# Fitting a nanobody to the acidic surface of a UPF0260 protein

The starting design is a 126-residue nanobody that lays its CDR3 loop along a strand of the target, UPF0260 protein CMQ38_10240 from Gammaproteobacteria. Nothing here has been tested at the bench: every structure and every effect on binding is a computed prediction.

Target sequence: MANEMNKTEAFWKTTALESMSREQWESLCDGCGKCCLHKLEDEDSGEIAYTRVICRYFEESSCRCQVYSERKKRVPDCVVLRPDNLQSLPWMPETCAYRLLYEGKDLPAWHPLLTGDHQAIHEAGNTVTGKVISEEFVHEDGFEEHVVKWVN

Starting nanobody: QVQLVESGGGLVQAGDSLRLSCAASGRTLSGYITAWFRQAPGKEREFVAAIDGRGGYTYYADSVRGRFTISKDNAKNTVNLRMNSLKSEDTAIYYCAARESRLITGFGNPEYYGYWGQGTQVTVSS

Folding the sequences together gives this model.
Amino acid sequence: MANEMNKTEAFWKTTALESMSREQWESLCDGCGKCCLHKLEDEDSGEIAYTRVICRYFEESSCRCQVYSERKKRVPDCVVLRPDNLQSLPWMPETCAYRLLYEGKDLPAWHPLLTGDHQAIHEAGNTVTGKVISEEFVHEDGFEEHVVKWVN
Amino acid sequence: QVQLVESGGGLVQAGDSLRLSCAASGRTLSGYITAWFRQAPGKEREFVAAIDGRGGYTYYADSVRGRFTISKDNAKNTVNLRMNSLKSEDTAIYYCAARESRLITGFGNPEYYGYWGQGTQVTVSS
Repeated sequence: MANEMNKTEAFWKTTALESMSREQWESLCDGCGKCCLHKLEDEDSGEIAYTRVICRYFEESSCRCQVYSERKKRVPDCVVLRPDNLQSLPWMPETCAYRLLYEGKDLPAWHPLLTGDHQAIHEAGNTVTGKVISEEFVHEDGFEEHVVKWVN
Repeated sequence: QVQLVESGGGLVQAGDSLRLSCAASGRTLSGYITAWFRQAPGKEREFVAAIDGRGGYTYYADSVRGRFTISKDNAKNTVNLRMNSLKSEDTAIYYCAARESRLITGFGNPEYYGYWGQGTQVTVSS
């Protein structure tokens, strides 16, 4: 029903990632907050592990970055997703719309573009809301104890 | 404990290249995330580049991406910064920093680094 909108409204199925308008590109983000989580590299395997420790500028109540337009200025190591850098970001969550579309896959049923409802992702349990602690409260030596398995 | 010593700074002209080196002693850098920061007079210390302990991930500030290359030489226990196409805006004291952490995010935050060199001056004349 909502996901059966007319063809022009289902742009993510027909528009190449590199051809999307800024508005189309930004609308792909579901607000999950997972990309704002701090990450560790496993010493033995080299695999990336997520922690529940989140960037100090992430506002949990709104699932928004408080400094979004200035995020690279305020957080120099913040990754800005672009069509040309998706293949080089192996840490991207499996549920991230940018990763899914890059891999030729469909959006999850709870995605705001399909449901028209930004609460559906919360009801599906796919946001960081209620699961994180700000980096402000974690000592530099304390990140490893916050590794989690719920980020997919 | 690790001690860090930077070298390779100097006076060059715009458009030139320069190679900085950070030599570590006390411990191998294989267990450390190593970064370069720089500080121009009257400005805050800013992130330049970082490389993780295994050397698999490198990170760059937007202002240097495509011009600077960070690399790690485990045999010499050094981290190097190759700086090409230098601009007057690159003039600064360059600091090597390291942290004993597997954290591959937050590498642009100087508060996360416990070990610092004394710095090496890079001056780019126009």

Residues are numbered sequentially along each chain, without an antibody numbering scheme. Binder R102 and I104 pair backbone to backbone with target E41 and K39, while binder L103 nestles against target H38, L40 and F143. In CDR2, binder R54 forms a salt bridge with target E41, and binder D52 sits near that same negative charge.

Each round makes replacements in the template, the best design so far, and is judged against it.

## The loops around target E41 and D77

In round 1, S101R/F107M/G108R underperforms badly in silico, and the model cannot place it reliably. Binder F107 rests on target D77, while S101 and G108 only graze target E140 and D77. Arginine suits those acids in charge but may be too bulky here.

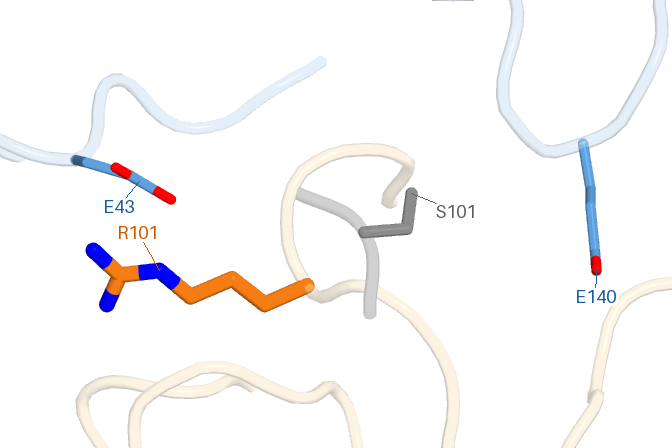
S101R overlaid on the template's pose near target E43 and E140, with the old side chain gray, the new one orange and target residues blue. Each close-up shows one of several predicted models, with close polar atoms joined by dashes; the text goes by what most predictions agree on, which may be fewer bonds.

Round 2 brings I33Y/D52F/F107K, which is expected to be a stronger binder and becomes the template. In CDR1, Y33 hydrogen-bonds to target E41, where isoleucine made no lasting contact. F52 makes none either, but removes a negative charge beside E41. K107 still leans on target D77 and adds a backbone hydrogen bond to it. Binder R54 trades its salt bridge for backbone-mediated bonds to target E41 and D44. All three replacements suit an acidic surface, so the credit cannot be assigned.

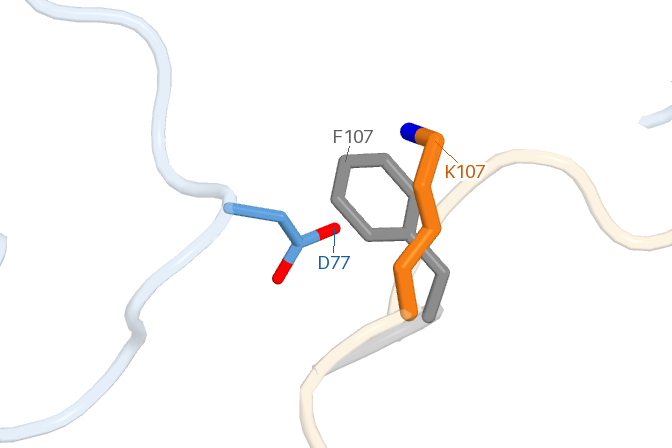
F107K beside target D77.

G53N/T105K/N109E, in round 3, is expected to be a much weaker binder, with no dependable pose. Binder G53 and N109 hardly reach the target, but T105 fits against target H38 and K39 and hydrogen-bonds to both. A long lysine probably cannot reproduce that close fit.

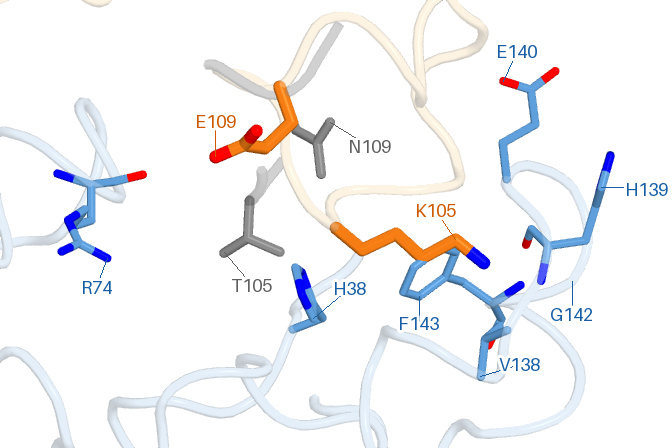
T105K and N109E overlaid on the template's pose, with target residues including H38, R74, E140 and F143.

Round 4 tests G53Y/L103G/K107V, which also underperforms heavily in silico and has no trustworthy placement. Glycine strips away the leucine that covers target H38, L40 and F143, a plausible cost. Valine also removes the positive charge near target D77, and tyrosine adds bulk near target E41.

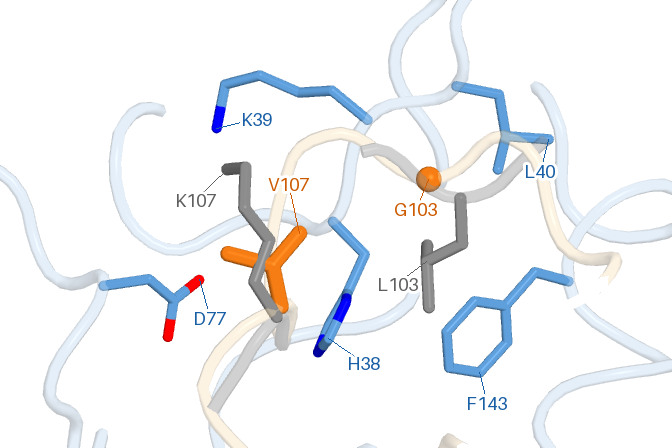
L103G and K107V with target H38, K39, L40, D77 and F143.

## CDR2 and the target's E41–G46 stretch

With Y57R/S101T/G108A, round 5 strongly outperforms the template in silico and replaces it. Binder Y57 had no persistent contact by this stage. R57 forms a salt bridge with target E41, hydrogen-bonds to the backbone of D42, E43 and D44, and lies against G46. Arginine's positive charge and multiple donors suit such a loop.

Binder A108 gains a backbone hydrogen bond to target D77, while T101, like the serine before it, stays peripheral. Binder F52 now meets target E41, and R54 forms salt bridges with target E43 and D44. R57 looks like the main contributor, although it is never tested alone.

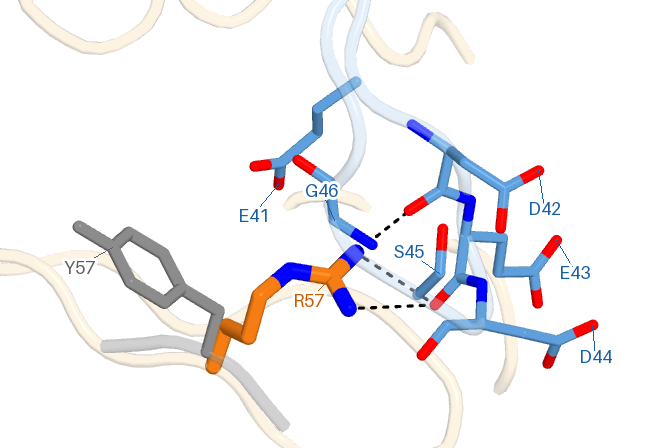
Y57R beside target E41 through G46, with the old binder overlaid on the new pose.

Round 6, F52H/N109H, yields what is expected to be a far weaker binder, and its position is uncertain. Binder F52 lies against target E41, and a smaller, more polar ring may fill that space poorly. N109 only brushes target D77, so its old contacts explain little.

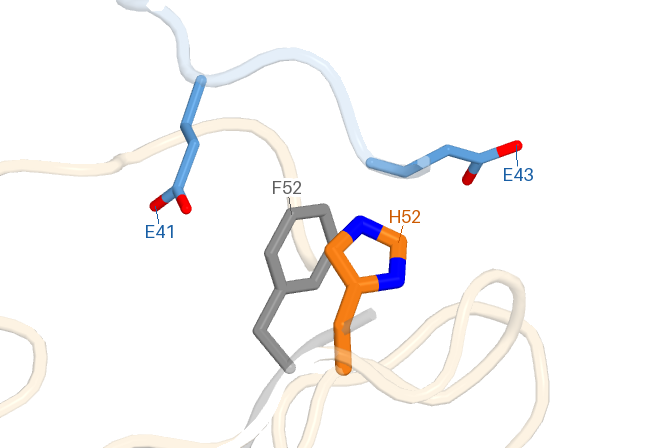
F52H near target E41 and E43.

G53H/I104L/A108N underperforms by a wide margin in silico in round 7, although it still docks. Binder L104 keeps the backbone pairing with target K39, but its side chain shifts from K39 and E41 to I48. N108 adds contacts with target P76, and H53 finds no regular partner. Meanwhile, binder R54 loses its salt bridge to target D44, and R57 its bonds to the target's D42 and E43 backbone. Those CDR2 losses may outweigh the gains.

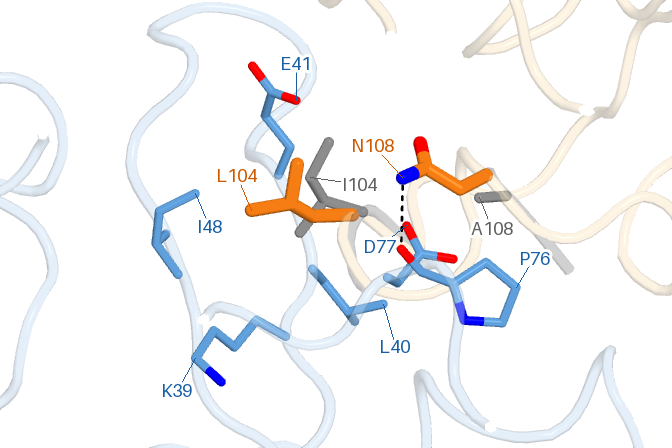
I104L and A108N with target K39, L40, E41, I48, P76 and D77.

## The E140–E144 patch and its neighbors

In round 8, T101Y/Y112K is expected to be a much weaker binder, and no convincing complex emerges. Binder Y112 covers target E140 and F143, and lysine gives up that aromatic surface. A tyrosine at 101 may also crowd a spot where threonine just skims E140.

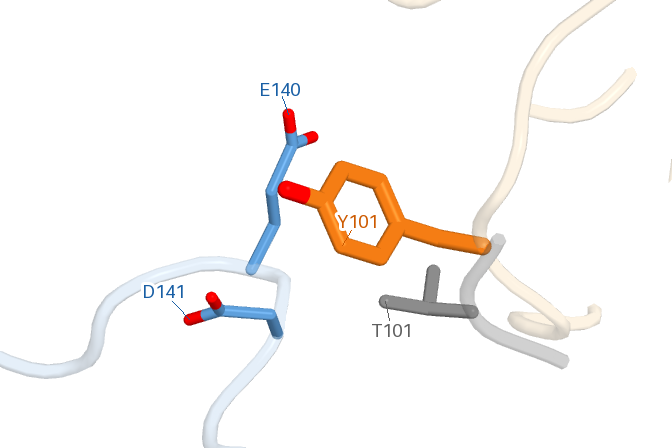
T101Y near target E140 and D141.

R54T/R57Y/A108M, round 9, underperforms severely in silico, without a settled pose. It removes both CDR2 arginines, whose salt bridges hold target E41, E43 and D44, and puts a long methionine near target D77. Lost charge pairing is a likely contributor.

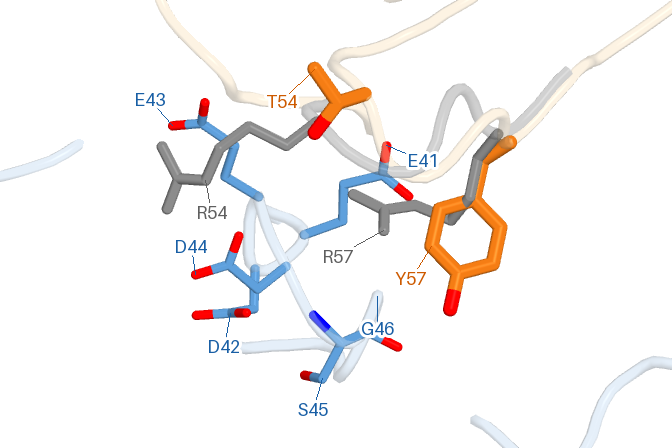
R57Y and R54T overlaid on the template's pose beside target E41 through G46.

Round 10 pairs Y59A/R102I and underperforms in silico, though less drastically. In CDR2, A59 loses the tyrosine's hydrogen bond to target E41. Binder I102 preserves the backbone pairing with E41 but gives up the arginine's salt bridge to target E144. Binder R99 and T101 pick up target E140 and E144, apparently too little to compensate.

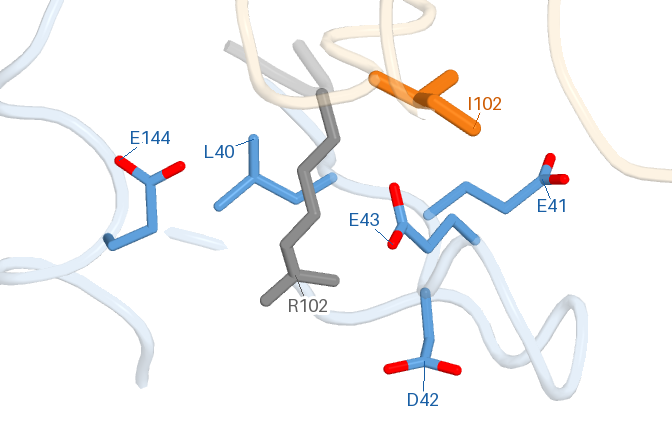
R102I with target L40 through E43 and E144.

## The rim of the interface

S30I/R99S, in round 11, is expected to be a stronger binder and is carried forward as the template. Neither binder position, in CDR1 or CDR3, touches the target consistently before or after. Elsewhere, binder I104 gains contact with target I48 and N109 a backbone hydrogen bond to target D77, while R57 loses its bond to target D44. The loops may settle differently, but the contacts offer no clear explanation.

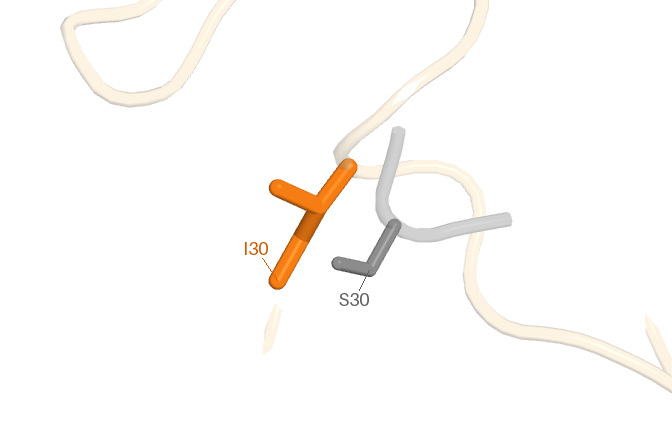
S30I, with no target residue close enough to be drawn.

## The central strand and its flanking loops

Round 12 introduces R57D/T105L/E111R, which underperforms sharply in silico and cannot be placed with confidence. Aspartate puts a negative charge where binder R57 pairs with target E41. Leucine lacks the hydroxyl that binder T105 offers target H38, and R111 brings a like charge toward target R56, which glutamate only grazed.

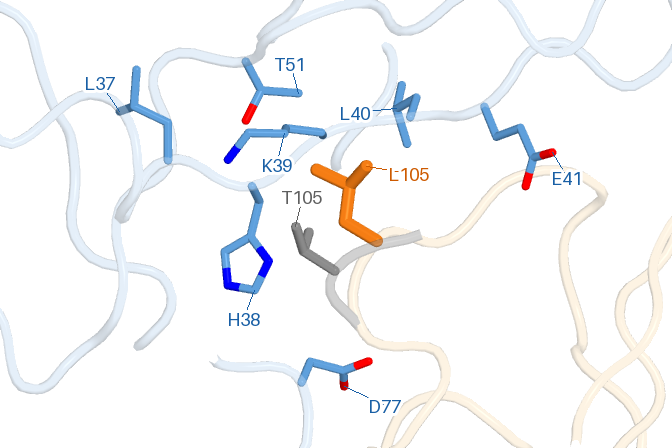
T105L overlaid on the template's pose, with target residues including H38, K39 and D77.

Y33G/Y59W/R102L is expected to be a far weaker binder in round 13, again without a reliable pose. Both binder tyrosines lose the hydroxyls available to bond with target E41, and leucine cannot maintain the salt bridge to target E144.

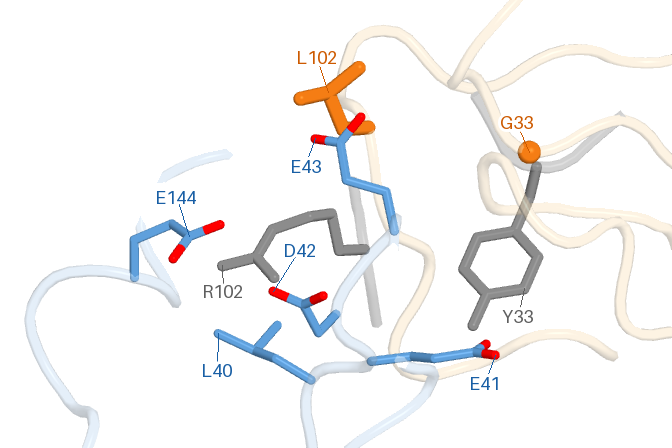
R102L and Y33G overlaid on the template's pose near target L40 through E43 and E144.

In round 14, R57Y/K107F/A108L underperforms greatly in silico, and its docking is unresolved. Binder K107 now forms a salt bridge with target D77, so the variant gives up charge pairs at both D77 and E41. Leucine may also crowd target P76 and D77, against which binder A108 rests.

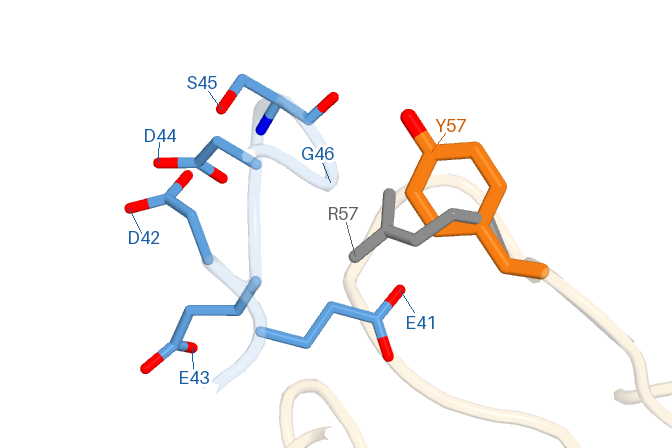
R57Y overlaid on the template's pose beside target E41 through G46.

Round 15 tries R57Y/A108T, expected to be a much weaker binder, with no stable placement. The arginine's network around target E41 goes, but earlier templates docked with Y57, so that loss may not be the whole story. Branched threonine could fit poorly beside target P76 and D77.

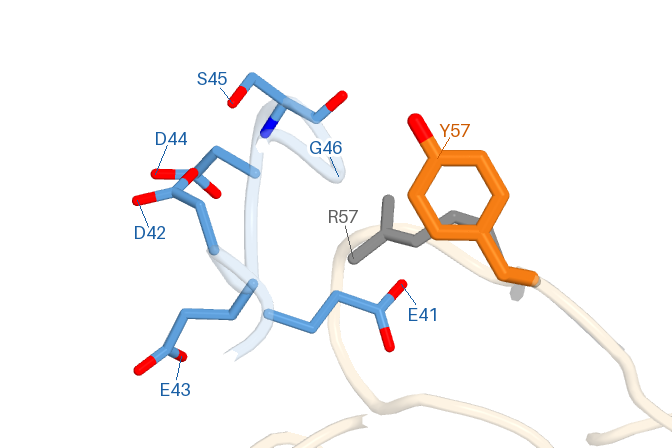
R57Y near target E41, D42, E43 and D44, overlaid on the template's pose.

F52R/T105N, round 16, falls far short of the template in silico and leaves the pose in doubt. Binder F52 lies against target E41 and E43. Arginine matches their charge, but might crowd binder R54 and R57. Asparagine is polar like threonine, yet its shape may not fit target H38 and K39.

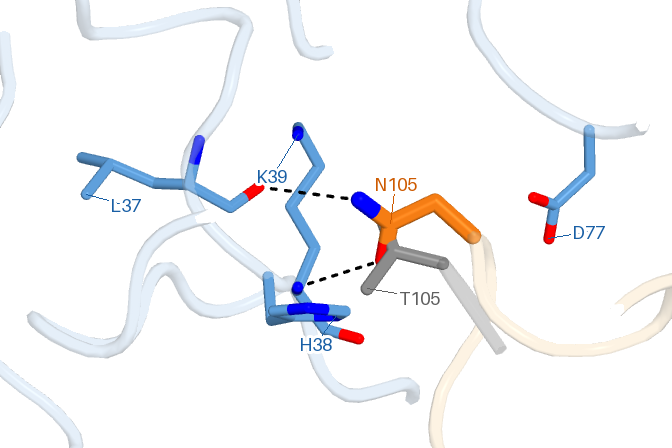
T105N with target L37, H38, K39 and D77.

## What this target wants

The best design is the round 11 template, carrying S30I/I33Y/D52F/Y57R/R99S/S101T/F107K/G108A. It has a confidently modelled interface and is expected to be a much stronger binder than the start.

Final nanobody: QVQLVESGGGLVQAGDSLRLSCAASGRTLIGYYTAWFRQAPGKEREFVAAIFGRGGRTYYADSVRGRFTISKDNAKNTVNLRMNSLKSEDTAIYYCAASETRLITGKANPEYYGYWGQGTQVTVSS

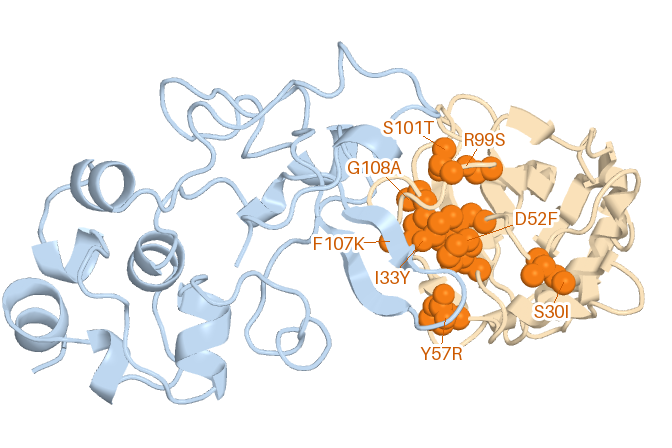
The whole final complex, with the target pale blue, the binder pale orange and side chains that differ from the start as orange spheres.

The predictions favor a CDR3 that pairs with the target's K39–E41 strand, with binder R102 reaching target E144, hydrophobic L103 and I104 covering the strand, and compact T105 bonding to target H38. Binder Y112 supplies an aromatic face for target F143.

Around the target's acidic E41–D44 stretch, they favor arginines at binder positions 54 and 57, tyrosine hydroxyls at 33 and 59, and phenylalanine at 52. Near target D77, they favor lysine at binder position 107 and a small alanine at 108.

The modelled results argue against acids facing target E41, larger side chains at binder positions 53 and 108, bulk at 101, and replacing T105. Positive charge appears useful only where it fits. Because every round combines replacements, each of these preferences remains an inference.